User: The target is a polyhydroxyalkanoic acid system family protein from Sphingomonas: MASVDFDIPHELGQAEARRRIEQGLPKLEAHIPGGGQVQSEWPADDRLMLTIIAMGQTVKADMNIADRAITGTVAIPMMLSMMAGPISEFVKTSAEKMLAKA

The starting design is an 80-residue minibinder: SDEEEAFKAYKEIIKALLKNGNIKAAIKVMLIIMLQVFLIYLLKNGDDDGDDDDDDDDDEDFLRFRFSVYEEVYEYIKSQ

Co-folded model of the target and the binder:
């Protein structure tokens, strides 16, 4: 099993970032095409484990919520390992675009 | 821009997986992208809520713009 690493910078502080994520999880679930389920566990104040179930597939993410970033991994099948780079680059590019605010 | 190029690359990767019959892999990629885009959205679009709450229209526009790939995957799977 391979993984995709992600690092999403922010300037909210840990508590506010956690609050937004906690309040936003129902929105994520509501936007899954065809319906789905988002399960969350908070093993610590700064650690979130998500399970997303949709269309017969399951994706698990494990992330740390820190003052200046959310970092984590998503487990992927080995046959998708060549996509880890493109996925990470997309996240980085999207975050940089959002911070620049054109 | 780099974001637009990355988004195009994602759409092409998902479409290629679907074309080759790798439907389960395409769904996983879609869900991974949705999660990460949604996290970016939450961390960036709520940064000024301390003044007044905006309605959900801006949130829906952001997600809908990026959802086009997800809708294509869902429709393809449904047609199988």
């Amino acid at each position: 099993m391979a993984s995709v690493d992600f690092d999403i910078p922010h300037e909210l502080g840990q508590a506010e970032a956690r609050r937004r994520i906690e309040q936003g999880l129902p929105k994520l679930e509501a936007h899954i095409p065809g319906g789905g389920q988002v399960q969350s566990e908070w093993p610590a104040d700064d650690r979130l484990m998500l399970t997303i179930i949709a269309m017969g597939q399951t994706v698990k993410a494990d992330m740390n919520i820190a003052d200046r970033a959310i970092t984590g991994t998503v487990a992927i099948p080995m046959m998708l390992s060549m996509m880890a780079g493109p996925i990470s680059e997309f996240v980085k590019t999207s975050a940089e675009k959002m911070l620049a605010k054109a | 821009s780099d974001e637009e190029e990355a988004f195009k690359a994602y759409k092409e990767i998902i479409k290629a997986l679907l074309k080759n019959g790798n439907i389960k892999a395409a769904i996983k990629v879609m869900l991974i992208i949705m999660l990460q885009v949604f996290l970016i959205y939450l961390l960036k679009n709520g940064d000024d809520d301390g003044d007044d709450d905006d309605d959900d229209d801006d949130d829906e526009d952001f997600l809908r713009f990026r959802f086009s790939v997800y809708e294509e995957v869902y429709e393809y799977i449904k047609s199988q």

How does it sit?

Advisor: Its second helix supplies most of the interface, laying L31, I32, L39, I40 and L43 against largely hydrophobic target strands and helices. Helix 1 lies by target I87 and F90, and helix 3 reaches target H31, P33 and M98. All structures and binding effects here are computed, not measured. Each trial makes replacements in the best binder so far, the parent sequence.

User: What does L35A do?

Advisor: Predicted binding is about the same, so the parent sequence stays. In helix 2, L35 rests against target I52, which alanine only grazes. That contact appears dispensable.

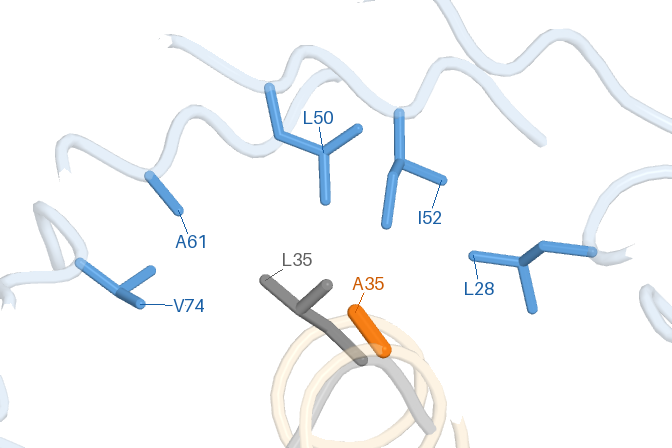
L35A is shown near target L28, L50 and I52, with the old side chain gray, the new one orange and target residues blue. In every panel, a dashed line is a polar contact in that particular model; only those that persist from model to model count as bonds in the text.

User: And Y10F, I27V and Q36I together?

Advisor: They make little difference to predicted binding and are dropped. In helix 1, phenylalanine loses tyrosine's hydrogen bond to the backbone of target I87 and its packing there. In helix 2, valine still meets target M55 and Q57, while isoleucine keeps target V91 but loses F6.

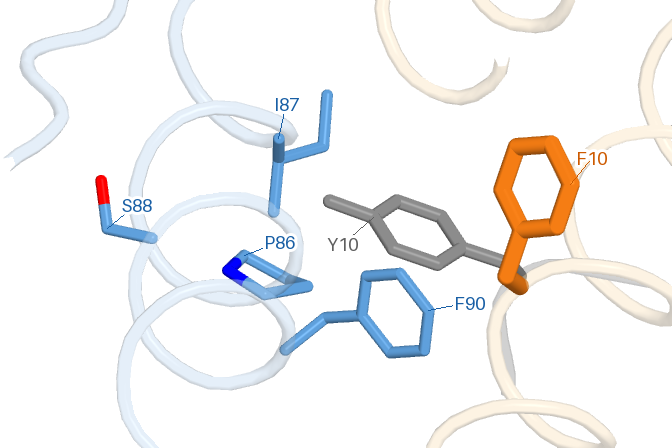
Y10F is shown with target P86, I87 and F90.

User: What about K24H with G46W?

Advisor: Predicted binding holds level, and neither is kept. Histidine in helix 2 adds a hydrogen bond to target Q57, which lysine already touches. The loop tryptophan, like glycine, only brushes target R20, so its bulk finds little use.

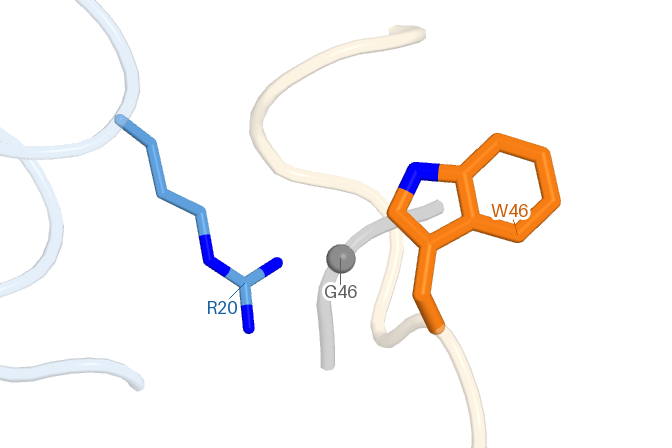
G46W is shown beside target R20.

User: How do Q36L and F62M fare?

Advisor: The parent sequence stays, as predicted binding is essentially unchanged. Leucine meets target F6 and V91 just as glutamine does, suggesting the amide is unnecessary. In helix 3, methionine gives up phenylalanine's contact with target M98.

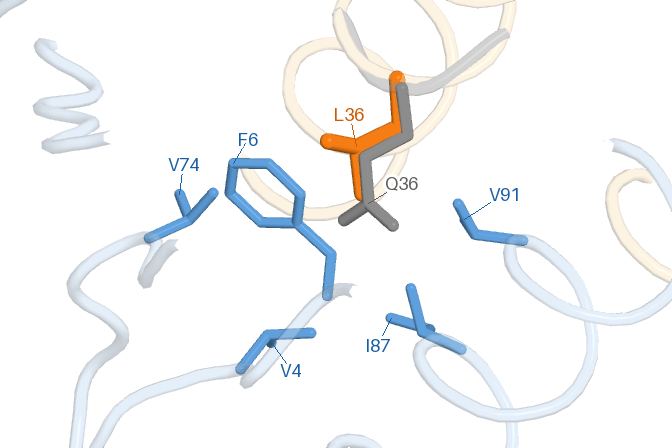
Q36L is shown with target F6, V74 and V91.

User: What happens with A6E, K24L and L63E?

Advisor: Predicted binding is weaker, and the set is discarded. The original residues, one per helix, touch target F90, Q57 and H31 respectively. The variant cannot be placed reliably, so its contacts are unknown. A charge beside the ring of target F90 may be unfavorable, but no single replacement can be blamed.

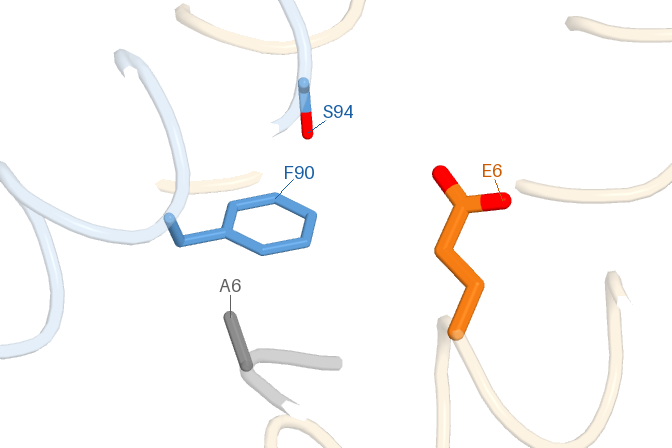
A6E is shown near target F90 and S94, with the variant laid onto the parent sequence's pose.

User: And I32T alone?

Advisor: There is no real change in predicted binding, so isoleucine stays. Threonine preserves this helix 2 position's contact with target V74, perhaps because it is similarly branched.

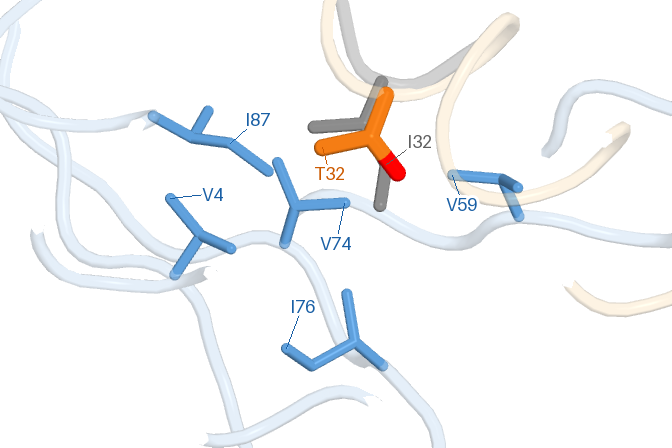
I32T is shown with target V59, V74 and I76.

User: What do K24N, L31R and D59S give?

Advisor: Far weaker predicted binding, and none is kept. In the parent sequence, K24 touches target Q57, D59 in helix 3 has no steady partner, and L31 nestles among target I52, A54 and V59. Forcing charged arginine into that nonpolar patch is a plausible cause, though the replacements come together and the variant has no dependable pose.

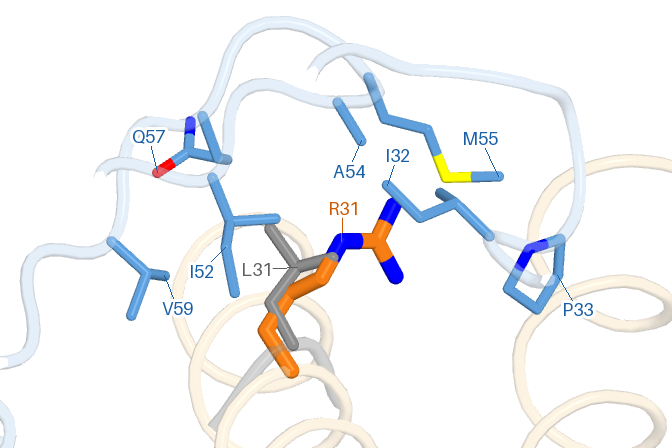
L31R is shown with target I52, A54 and V59.

User: How about E3P with F67I?

Advisor: Predicted binding is comparable, so the parent sequence stands. Proline keeps glutamate's contact with target K97, probably fitting because a helix's first turn tolerates it. In helix 3, isoleucine loses phenylalanine's contact with target H31.

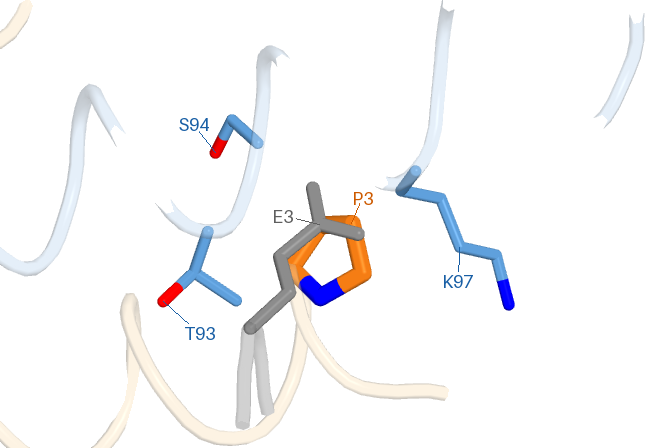
E3P is shown with target T93, S94 and K97.

User: And K28R, L43Y and E71I?

Advisor: This trial makes predicted binding much weaker and is discarded. In helix 2, K28 hydrogen-bonds to the backbone of target T58, and L43 fits among target I8, H10, L12, A17 and I70. E71 in helix 3 only skims target P33. Tyrosine may be too large for leucine's pocket, but without a reliable pose or separate trials that remains an inference.

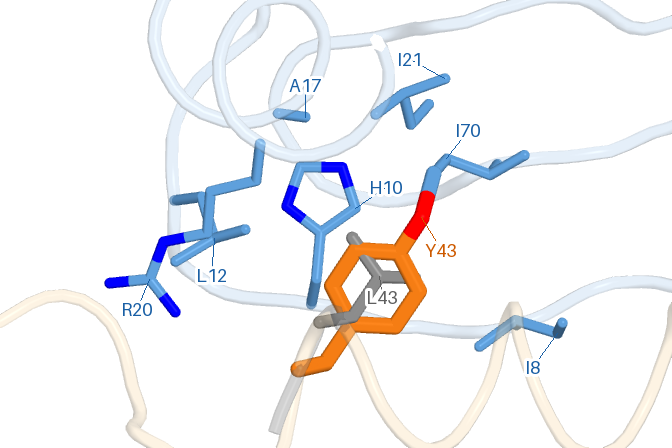
L43Y is shown among target I8, H10, L12, A17 and I70.

User: What comes of F38E and L63F?

Advisor: Predicted binding is stronger, and both enter the parent sequence. F38 in helix 2 lies against target G24, K27 and L28. Glutamate keeps target L28 and hydrogen-bonds to H31, while the new phenylalanine in helix 3 loses leucine's contact with that histidine. A polar partner may suit target H31, although neither replacement is tested alone.

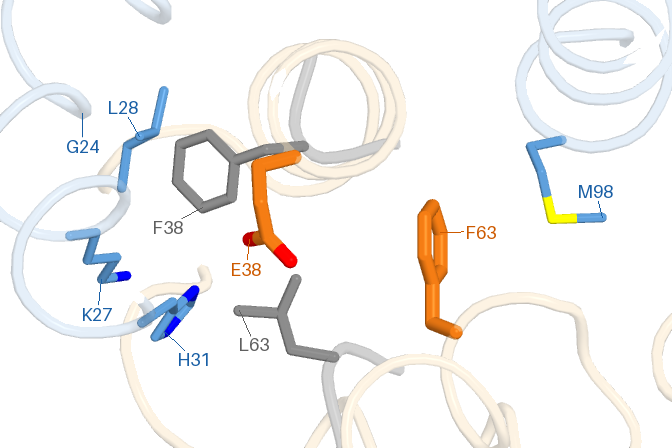
F38E and L63F are shown with target K27, L28, H31 and M98.

User: What about Y10L with A25L?

Advisor: The pair gives stronger predicted binding and is carried forward. Binder L10 retains packing against target I87 and F90 while losing tyrosine's hydrogen bond, made to the backbone of target P86 in this parent sequence. In helix 2, A25 reaches only target L80, whereas leucine also covers P77 and M79. The wider hydrophobic coverage may explain the gain.

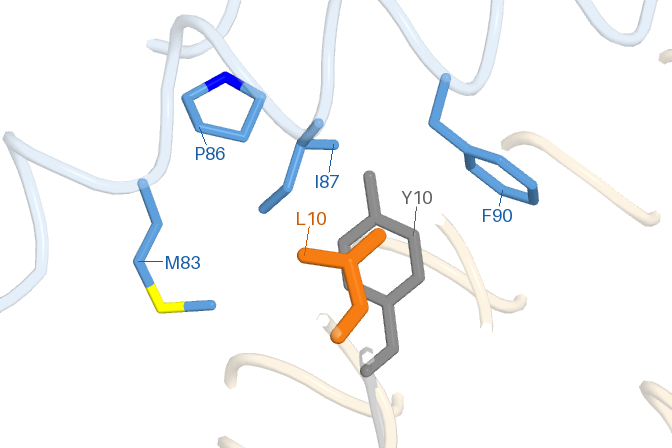
Y10L is shown with target P86, I87 and F90.

User: And A6L by itself?

Advisor: Predicted binding becomes stronger, so leucine joins the parent sequence. Alanine in helix 1 touches target F90, and leucine extends to E89 as well. Binder I33 also gains contact with target F90, and binder D47 forms a salt bridge with target R20. Fuller nonpolar packing around the ring probably helps.

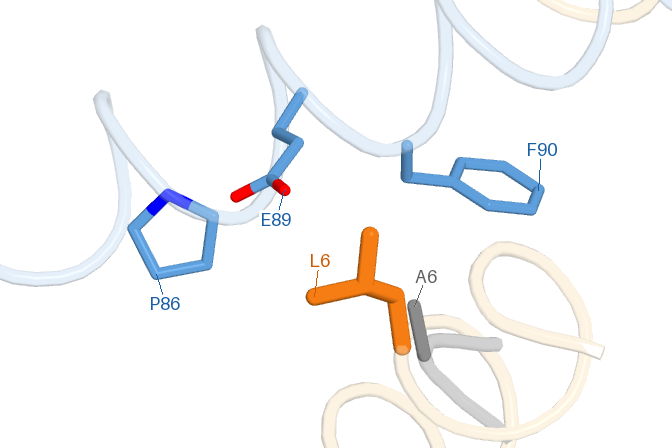
A6L is shown with target E89 and F90.

User: How do I32T, Q36L and D51P do?

Advisor: They leave predicted binding about where it is and are not adopted. Binder I32 now touches target V59, V74 and I76, of which threonine keeps only V74. Leucine matches glutamine's contacts, and loop position 51 has no steady target partner either way.

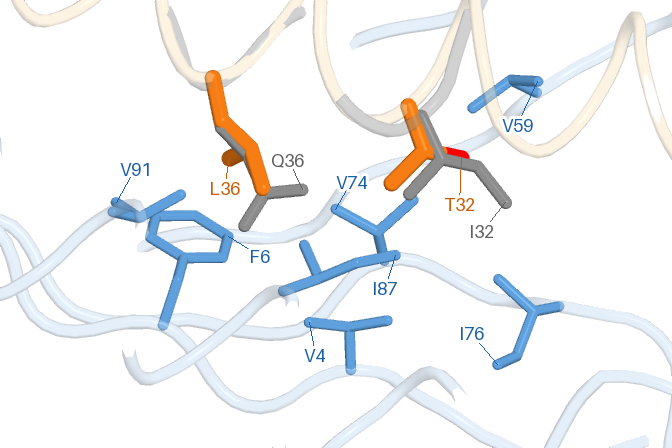
Q36L and I32T are shown with target F6, V59, V74, I76 and V91.

User: What about S1D and I32W?

Advisor: Weaker predicted binding rules the pair out. Aspartate at the binder's tip loses serine's faint touch on target K97. Tryptophan loses target V59 but adds V4, L80, M83, A84 and I87, while binder L35 and Q36 lose target V74. The large ring may disturb its neighbors' packing, so touching more residues need not mean fitting better.

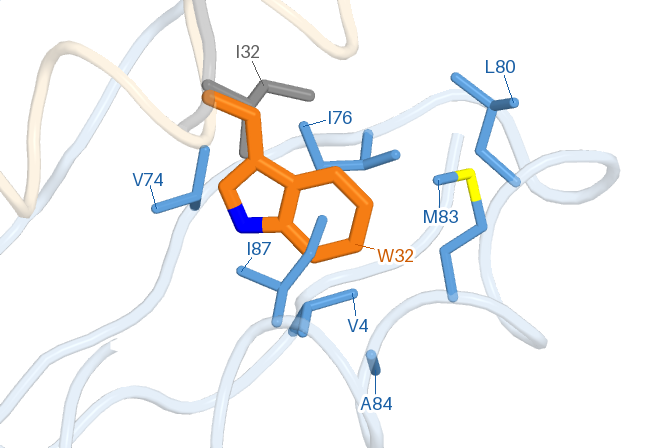
I32W is shown among target V4, V74, I76, M83 and I87.

User: And F7P, I40V and E71Y?

Advisor: Predicted binding is far weaker, so the parent sequence is retained. Proline, like F7, touches target F90 but may distort helix 1, where E3 loses target T93 and K97. Valine in helix 2 keeps target I8, A95 and M98 but loses S94 and L99. Tyrosine lacks E71's glancing contact with target P33. Their effects cannot be separated.

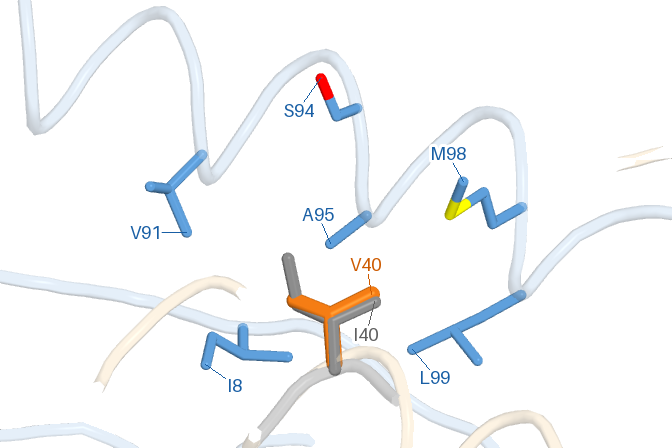
I40V is shown with target I8, S94, A95, M98 and L99.

User: What does F7M do alone?

Advisor: It makes predicted binding weaker, and phenylalanine stays. Methionine still reaches target F90, but binder I33 and V37 no longer do, although binder F65 gains that contact. The aromatic ring seems to organize this cluster better than a flexible chain.

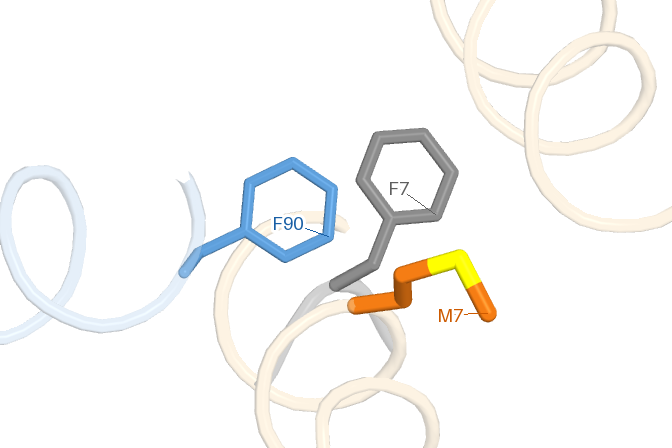
F7M is shown beside target F90.

User: What happens when E3P is paired with I32T?

Advisor: Predicted binding hardly moves, and the parent sequence stays. Proline gives up glutamate's salt bridge with target K97 but keeps T93 and reaches F90. Threonine again holds target V74 while losing V59 and I76, and binder L35 picks up target A61. The lost contacts seem either minor or offset by the new ones.

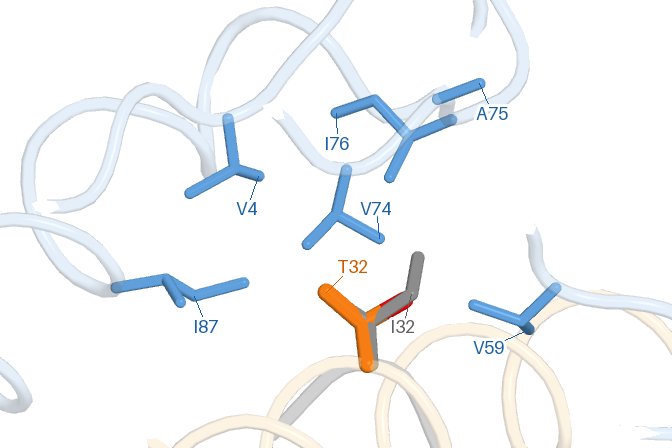
I32T is shown with target V59, V74 and I76.

User: How about E38Y with E71Y?

Advisor: With these, predicted binding is weaker, and neither is kept. Binder Y38 still lies against target L28 and H31, but its hydrogen bond goes to the backbone of target G24 instead of H31. Binder Y71 settles against target P33, while binder L35, Q36 and L39 lose strand contacts. The bulkier residue at 38 may shift helix 2, though neither replacement is tested alone.

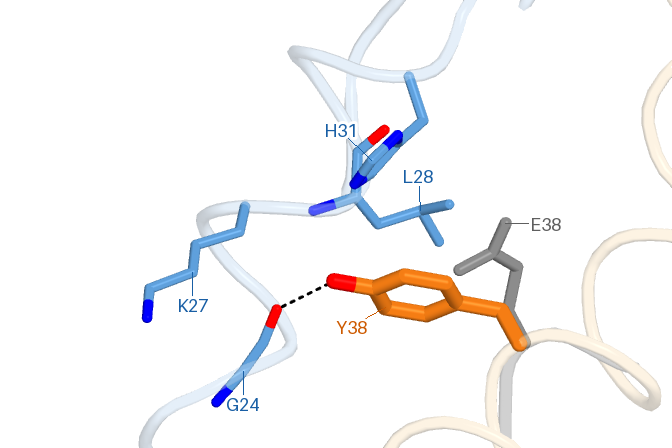
E38Y is shown with target G24, K27, L28 and H31.

User: And V29A, D47P and D58E?

Advisor: Together they make predicted binding stronger, and all enter the parent sequence. In helix 2, alanine keeps valine's contact with target M83 but loses L80. In the loop, D47 forms a salt bridge with target R20 but also sits near the like charge of target E16, whereas proline rests against target R20 and Q23. Position 58 in helix 3 has no steady partner before or after. Relief of that repulsion, or a stiffer loop, may help, but the gain belongs to the set.

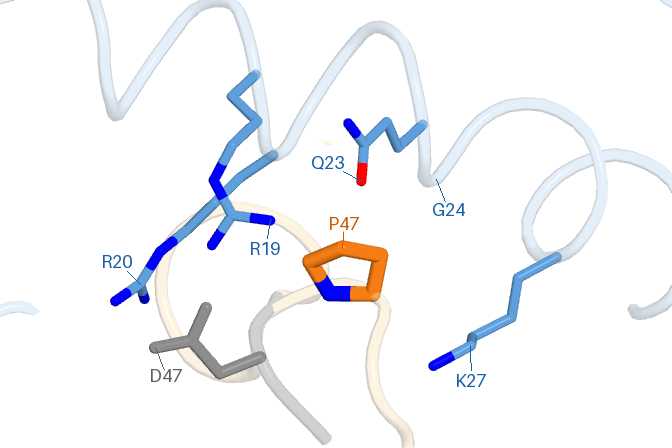
D47P is shown with target R20 and Q23, with the earlier binder laid onto the new pose.

User: Which design is best overall, and what does this target want from a binder?

Advisor: The best design carries A6L, Y10L, A25L, V29A, F38E, D47P, D58E and L63F. Its predicted binding is far stronger than the starting design's, and its interface is modelled with confidence. Its sequence is: SDEEELFKALKEIIKALLKNGNIKLAIKAMLIIMLQVELIYLLKNGPDDGDDDDDDDEDEDFFRFRFSVYEEVYEYIKSQ

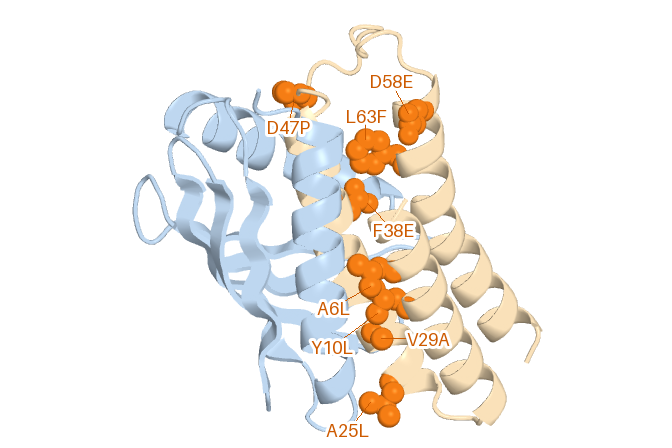
The final complex is shown with the target pale blue, the binder pale orange and the side chains that differ from the start as orange spheres.

The predictions favor a long, mostly hydrophobic helix 2 at the center of the interface. Binder L31 lies on target A54 and V59, while binder L39, I40 and L43 fill the region around target I8, I21 and L99. Medium aliphatic side chains appear to suit these sites. Binder L25 over target P77, M79 and L80, and binder E38 hydrogen-bonded to target H31, each arrive in a favorable pair. An uncharged proline at binder position 47 is likewise part of a favorable set.

They also favor close packing of helix 1 around target F90, with leucine at binder positions 6 and 10 and phenylalanine at 7. The evidence is clearest for 6 and 7, which are each changed alone. There is more freedom at binder position 32, which accepts threonine, at 35, which accepts alanine, and at 36, which accepts leucine or isoleucine.

The predictions disfavor trading the ring at binder position 7 for methionine. Less certainly, because these replacements come in groups, they argue against charge at 6 or 31, proline at 7, large aromatic rings at 32, 38 or 43, and a shorter side chain at 40.